The target was 4-hydroxybenzoyl-CoA thioesterase, a bacterial enzyme from Pseudomonadota. Its binding site comprised an exposed β-strand and the helices and loops beside it.

Target sequence: MRSETVELEIPFHDVDSLQIVWHGHYAKYFEIARCKLLDSISYNYRDMEKSGYSWPIVEMKSKFIRPLSFGQKIRVTASIVEWENRLKIKYLIQDADSGQKLSQGYTTQMAVVIATGETCYESPAILRSLIDNTASNTARNTVSTTENDND

Starting binder, a 63-residue miniprotein: DPQTFAALDYVQQEPVVLELRDSVPEGESLEVEVDAEGYRFRVTVSLDDGEVTFHVKLLARLN

The predicted pose of the binder on its target:
């Protein structure tokens, strides 16, 4: 499973007088982690476009467990959890010092052929190839098994 | 893509969605369809144990 983590410090401009307004900025924090994750497999927005596919986000879920505070250091982890029929990425936001869970969510993307506008219900082979190549490098010296979800 | 991500971020801040957030009873969900940024979305706001969840689904591209 592919995963990347970024650390961020909450700038004072992201904080409003009402704590609930923070949910508008959580998508930004998710996006920063997602971009690092997609860069790690060389399949971020420009790469996707070059491959002939757009990848609209068709679903997003965000759960707000505790509010974020000005100056708080947070750790945002993005993980690819599905890729065969859709690209699903899960997010976890934790306090960087205590590890306390602050938010979690996911995004789901579907590949669309740029030239025709048709939605792909099986993800393009380029995505699987990039994930398998990177996963192979990560798991090369520990185990090679037939069980998909044991690495 | 960047466009749908920005649209998803924007739609969660629409006044009608914030009204749902402010009125959803504990243990329940409320939903609305919102047109924003050239897309139609279904937004569901849930409140469970004081924790708010936003669930946004893209229903259609409007052009």
């Amino acid at each position: 499973m592919r995963s990347e983590t970024v650390e961020l410090e909450i700038p004072f401009h992201d904080v409003d007088s009402l704590q609930i307004v923070w949910h508008g900025h959580y998508a930004k924090y998710f996006e920063i982690a997602r971009c690092k994750l997609l860069d790690s497999i060389s399949y971020n927005y420009r790469d996707m476009e070059k491959s002939g596919y757009s990848w609209p986000i068709v679903e997003m879920k965000s759960k707000f467990i505790r509010p974020l505070s000005f100056g708080q250091k947070i750790r945002v982890t993005a993980s690819i959890v599905e890729w065969e029929n859709r690209l699903k990425i899960k997010y976890l936001i934790q306090d960087a010092d205590s590890g306390q869970k602050l938010s979690q969510g996911y995004t789901t993307q579907m590949a669309v052929v740029i030239a025709t506008g048709e939605t792909c219900y099986e993800s393009p082979a380029i995505l699987r190839s990039l994930i398998d190549n990177t996963a192979s490098n990560t798991a090369r010296n520990t185990v090679s098994t037939t069980e998909n979800d044991n690495d | 893509d960047p466009q749908t991500f920005a649209a998803l971020d924007y739609v969660q801040q629409e006044p009608v969605v914030l009204e749902l957030r402010d009125s959803v009873p504990e243990g329940e969900s409320l939903e609305v369809e919102v047109d924003a940024e050239g897309y139609r979305f279904r937004v569901t706001v849930s409140l469970d144990d004081g924790e708010v969840t936003f669930h946004v689904k893209l229903l259609a591209r409007l052009n």

All structures here were computed, and every binding outcome is a prediction from a modeled interface, not a measurement.

The binder's third strand paired with target Val58, Met60, Ser62 and Phe64 through backbone hydrogen bonds. Its first helix lay across target Ala27, Pro56 and Ile57, and its second reached target His23. Each variant was built on the incumbent, the best design up to that point.

Next to the starting design, the P2Y+T4F+F54W variant was predicted to bind far worse. Binder Tyr2 lost proline's contact with target Tyr45. Phe4 still touched target Ile57 but, lacking threonine's hydroxyl, no longer hydrogen-bonded to its backbone. Trp54 kept target Phe64 and lost His23. The larger rings may have fitted poorly, though none could be blamed alone.

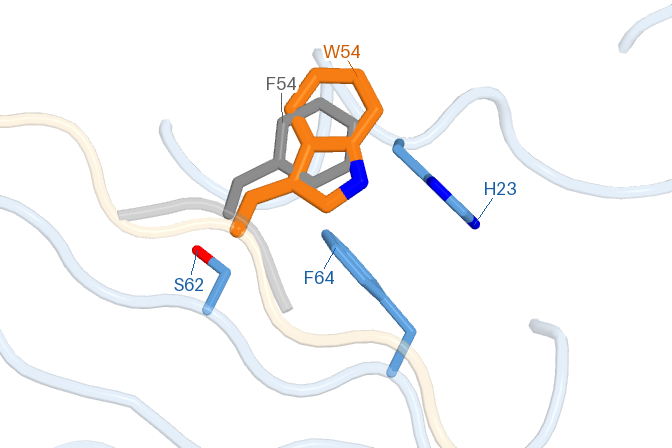
F54W beside target His23, Ser62 and Phe64, with the old side chain gray, the new one orange and target residues blue. Dashes in these pictures mark polar contacts in a single prediction; the discussion ignores those that don't recur across predictions.

Q13H+R21N+V56I appeared to boost predicted binding, and this variant became the incumbent. In the first helix, His13 kept glutamine's contact with target Gly24 and added packing and a hydrogen bond to His25. In the second, Asn21 hydrogen-bonded to target His23, which arginine had only rested against, and touched Trp22. Ile56 preserved the backbone bond to target Met60. Binder Gln12 and Phe54 also reached Trp22, so a firmer hold on this region plausibly explained the gain.

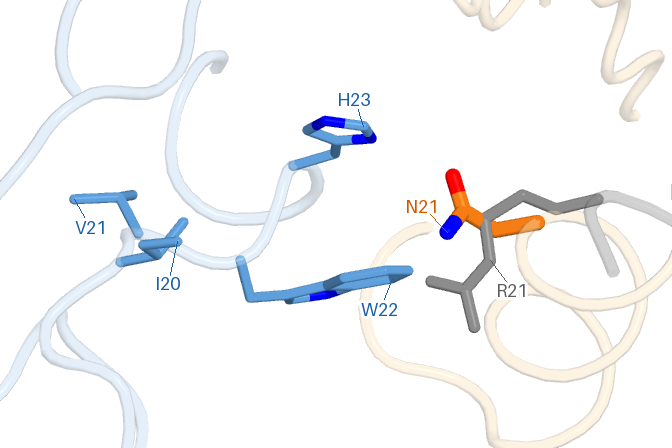
R21N with target Ile20, Val21, Trp22 and His23.

The N21R+V52P+I56V variant lost much of its predicted affinity. Binder Arg21 hydrogen-bonded to target His23 but let go of Trp22, as did Gln12 and Phe54. Pro52 retained a backbone bond to target Phe64 without valine's packing against His23 and Phe64, while Val56 still paired with Met60. Proline generally suits strands poorly, which may have added to the cost.

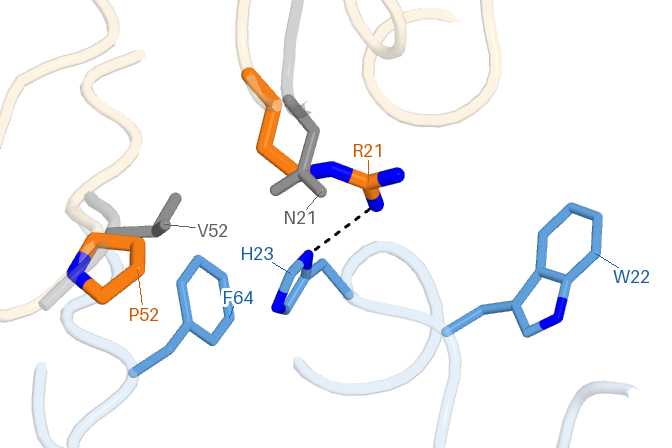
V52P and N21R near target Trp22, His23 and Phe64.

F5M+D9H+Q12K made the binder a far weaker partner in the model. Within the first helix, Met5 covered target Ala27, Glu31 and Ile57 as phenylalanine had, and His9, like aspartate, only grazed the surface. Lys12 exchanged a backbone bond to target Trp22 for contacts with Gly24 and Ser62. Binder Asn21 lost both Trp22 and His23, perhaps the more damaging change.

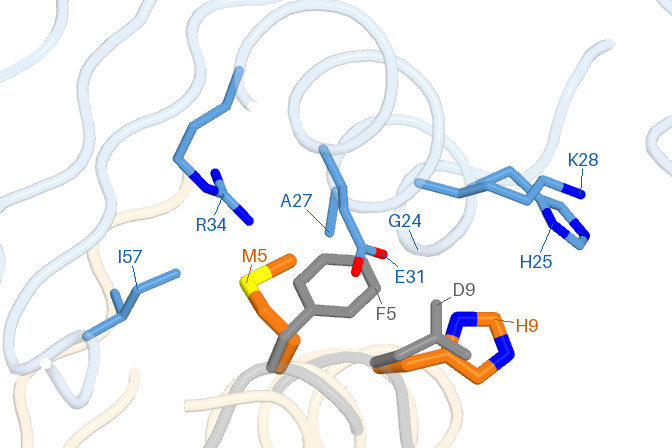
F5M and D9H among target Gly24, His25, Ala27, Lys28, Glu31, Arg34 and Ile57.

For H13T+E51L+L58I, the prediction was greatly weakened binding. Binder Thr13 made no lasting contact where histidine had engaged target Gly24 and His25. On the strand, Leu51 still lay against target Lys63 and Ile65 but had no charge for the salt bridge to Lys63. Ile58 matched leucine's contacts with target Val58. The lost polar interactions offered a likely explanation.

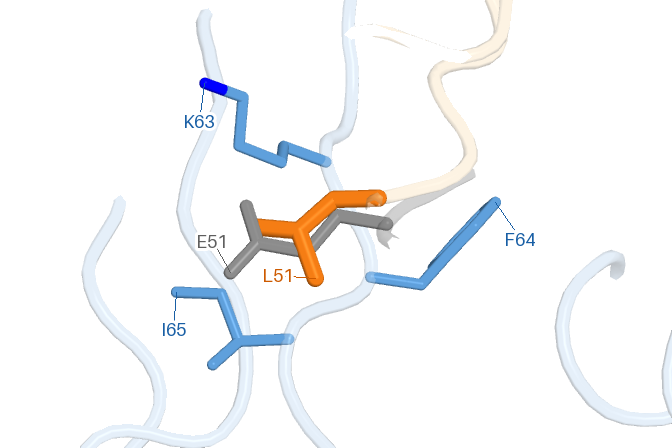
E51L next to target Lys63, Phe64 and Ile65.

Against the incumbent, D1M+P2E+D9V was expected to bind far worse. Binder Met1 gave up the backbone bond to target Trp55, and Glu2 left Tyr45. Val9 reached target Met60, where aspartate had scarcely met the surface, but the binder shifted and Thr4 lost its bond to target Ile57. New hydrophobic contacts apparently could not replace the N-terminal attachment.

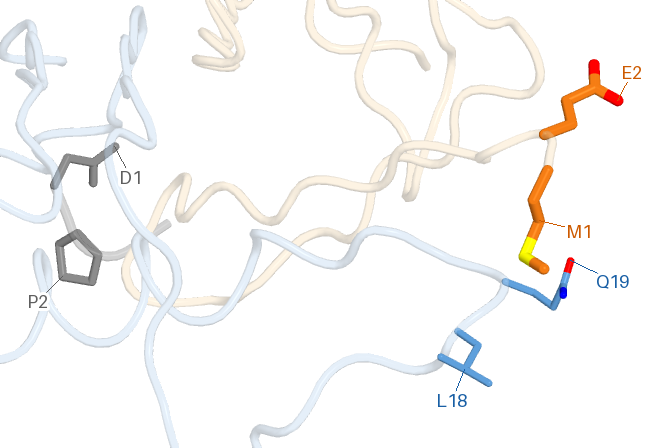
D1M and P2E with target Leu18 and Gln19, the old binder laid onto the new pose.

H13E+L18F+E51D appeared to compromise predicted binding severely. The substitutions replaced the histidine bonded to target His25, enlarged the second-helix leucine resting on target Trp22, and shortened the acid paired with target Lys63. No reliable bound arrangement emerged, so there were no new contacts to explain the result.

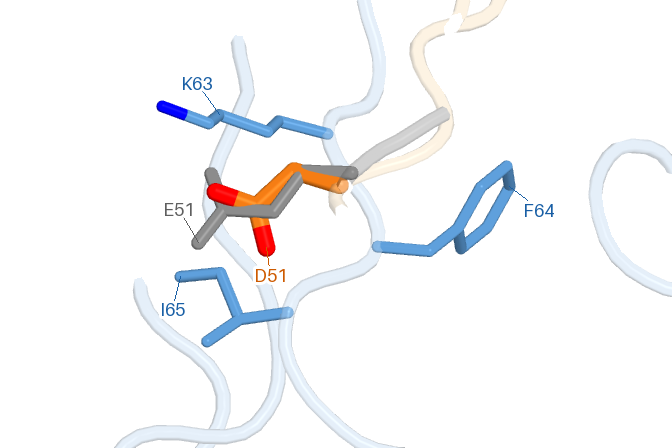
E51D alongside target Lys63, Phe64 and Ile65.

The P2L+L18I+F54Y variant suffered a large loss of computed affinity. Binder Leu2 and Ile18 failed to hold target Tyr45 and Trp22, respectively. Tyr54 added a hydrogen bond to target His23 and kept Phe64, but lost Trp22. The binder moved, breaking its bonds to the target backbone at Trp55 and Ile57, so the added bond came with losses across the site.

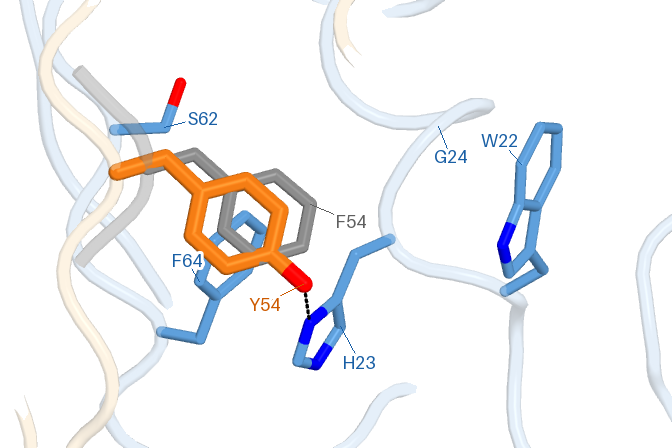
F54Y among target Trp22, His23, Gly24, Ser62 and Phe64.

L8F+L18V+I56V left the binder much poorer at binding in the model. In the first helix, Phe8 merely brushed target Ala27, whereas leucine had nestled against Ile57. Val18 lost target Trp22, and Val56 kept its backbone pairing. The binder shifted and its N-terminus released target Trp55 and Tyr45, possibly because the rigid ring could not sit where leucine had.

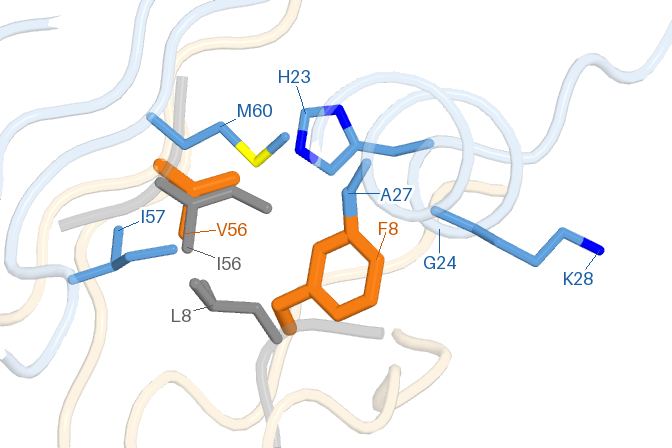
I56V and L8F with target His23, Gly24, Ala27, Lys28, Ile57 and Met60.

The verdict on D1E+L18F+E51K was a steep fall in predicted binding. The original binder residues had met target Trp55, Trp22 and Lys63, respectively, and the variant could not be placed with confidence. Binder Lys51 would have put a positive charge beside target Lys63, but repulsion remained only a conjecture.

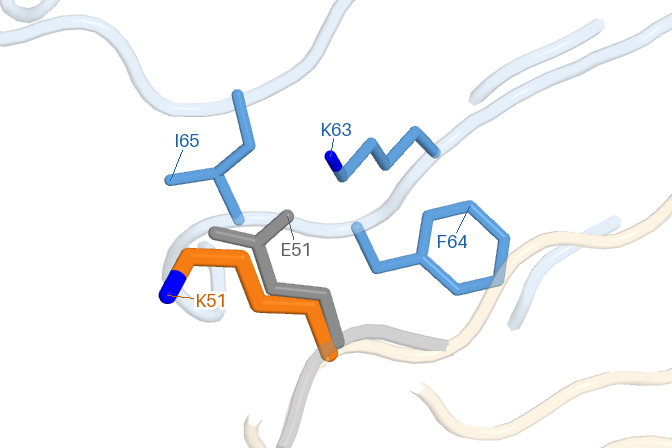
E51K near target Lys63, Phe64 and Ile65.

Compared with the incumbent, T4E+Q12Y+L18V was modeled as binding far worse. Binder Glu4 abandoned target Pro56 and Ile57 and sat close to Glu31, where like charges would be expected to repel. Tyr12 spread over target His23, Gly24, Ala27 and Met60 but lost the backbone bond to Trp22, which Val18 still touched. Broader packing seemingly did not offset the loosened start of the helix.

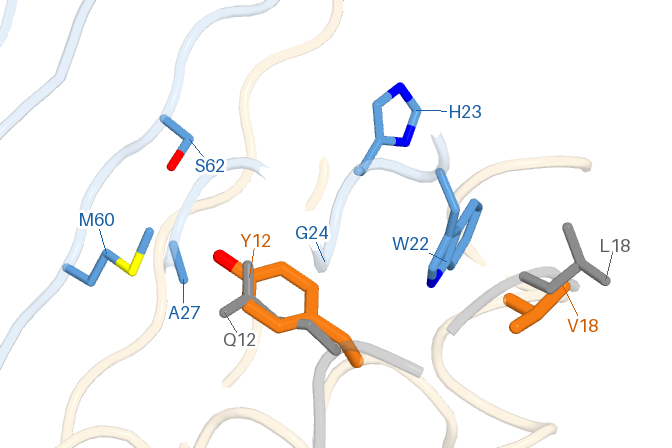
Q12Y and L18V with target Trp22, His23, Gly24, Ala27, Met60 and Ser62.

P2T+H13F+F54L appeared to reduce predicted binding, plainly though not drastically. Binder Thr2 lost target Tyr45, and Phe13, a ring without histidine's hydrogen-bonding nitrogens, found no stable partner. Leu54 retained target Ser62 and Phe64 but not Trp22 or His23. The binder shifted, and new contacts, including Gln3 with target Tyr45, may have softened the loss.

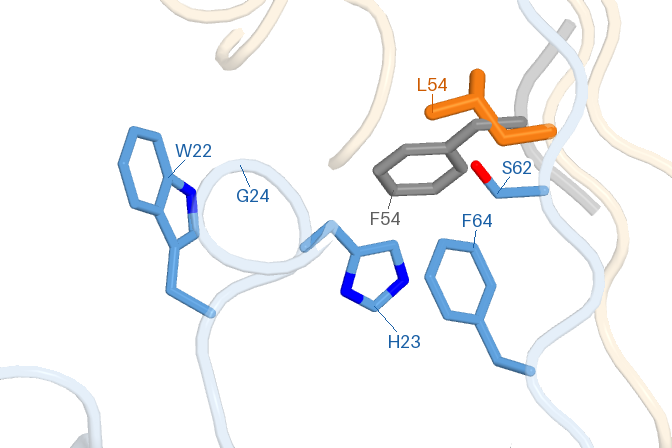
F54L beside target Trp22, His23, Gly24, Ser62 and Phe64.

The L18H+E51D+K57T variant gained predicted affinity and became the incumbent. Binder His18 took over leucine's contact with target Trp22, and the shorter Asp51 preserved the salt bridge to Lys63. Thr57, a β-branched residue suited to strands, settled against target Glu59, which lysine had hardly reached. Binder His13 also gained a hydrogen bond to Trp22. Credit could not be divided, but E51D's presence here showed that its earlier poor result had depended on context.

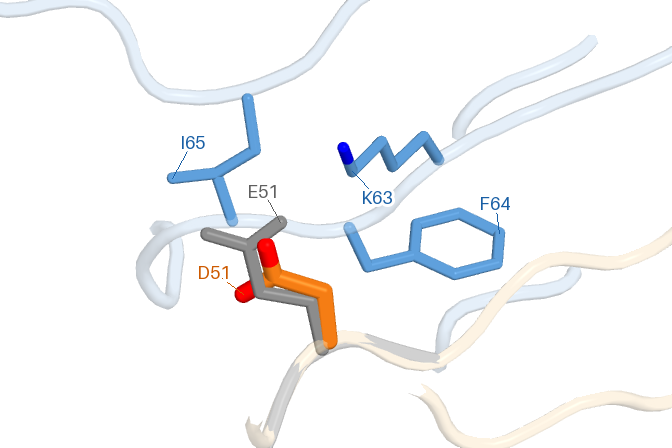
E51D with target Lys63, Phe64 and Ile65.

T4W+H18L+L58V made the binder bind far worse in the calculation, with no trustworthy placement on the target. Binder Trp4 replaced the hydroxyl bonded to target Ile57 with a bulky ring, and Val58 shortened the side chain lying on the target's own Val58. Leu18 had been tolerated before, which cast more suspicion on the other substitutions, although no contacts could confirm this.

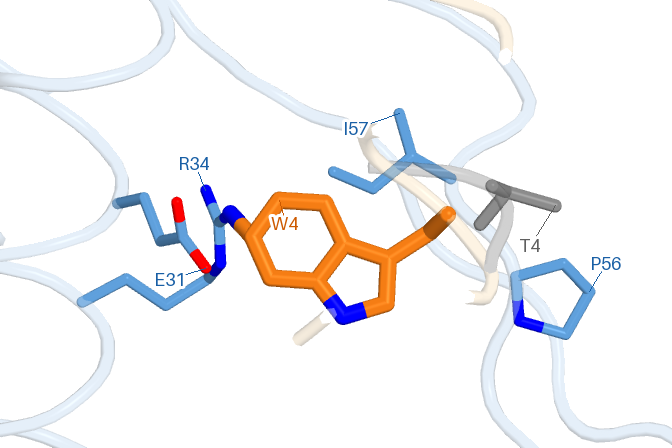
T4W near target Glu31, Arg34, Pro56 and Ile57.

For D9E+V52Y+F54Q, computed binding was sharply weakened. Binder Glu9 remained peripheral. Tyr52 and Gln54 kept their backbone bonds, but Tyr52 lost side-chain contact with target Phe64, and Gln54 no longer covered Trp22 or His23. Binder Gln12 and His13 also lost their hydrogen bonds to Trp22. Strand pairing thus seemed insufficient without close packing over this aromatic patch.

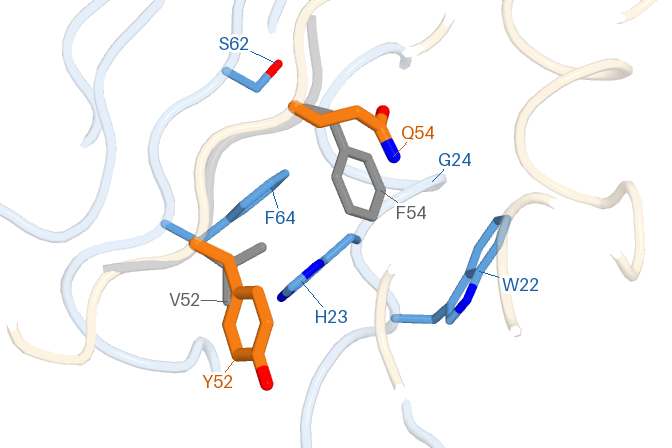
F54Q and V52Y among target Trp22, His23, Gly24, Ser62 and Phe64.

Next to the incumbent, P2S+V17E+L58E was predicted to bind far worse and gave no dependable complex. The binder's Pro2 had touched target Tyr45, its Val17 had skimmed Trp22, and its Leu58 had covered Val58. Polar or charged groups may have suited these nonpolar surfaces badly, but the cause stayed unresolved.

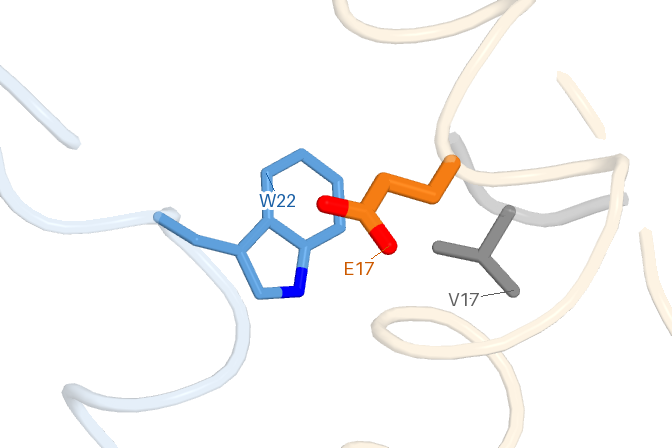
V17E near target Trp22, with the variant laid onto the earlier design's pose.

The best design overall carried Q13H+R21N+V56I together with L18H+E51D+K57T. It was predicted to bind better than the starting design, with a confidently modeled interface.

Final sequence: DPQTFAALDYVQHEPVVHELNDSVPEGESLEVEVDAEGYRFRVTVSLDDGDVTFHITLLARLN

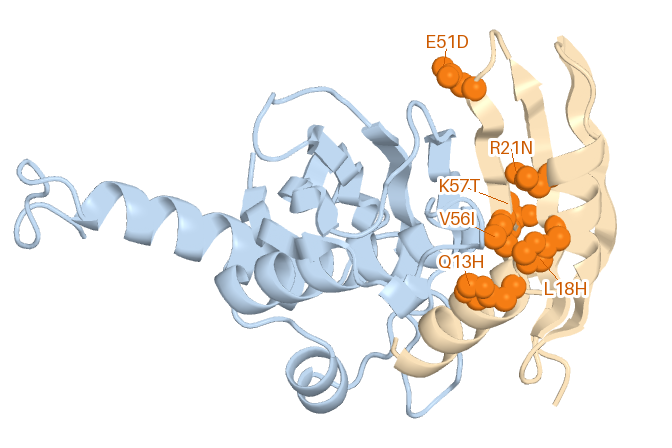
The whole final complex, with the target pale blue, the binder pale orange and side chains that differ from the start shown as orange spheres.

Because substitutions always came in groups, the lessons were tendencies. The predictions favored a binder strand paired with target Val58 through Phe64. Along it, they favored an acid at binder position 51 facing target Lys63, compact Val52 and aromatic Phe54 against target His23 and Phe64, His55 and Thr57 beside target Glu59, and hydrophobic Ile56 and Leu58. Around target Trp22 to His25, they favored side chains able both to pack and to hydrogen-bond, as binder His13 and Asn21 did, supported by Gln12 and His18.

At the N-terminus, the predictions favored Asp1 and Pro2 against target Trp55 and Tyr45, followed by Thr4's small hydroxyl-bearing side chain and hydrophobic Phe5 and Leu8 around target Ile57. They argued against large rings at binder positions 4 and 8, proline in the pairing strand, replacement of Phe54, and like charges beside target Glu31 or Lys63. Above all, they favored holding the strand, the N-terminus and the target's Trp22 region together.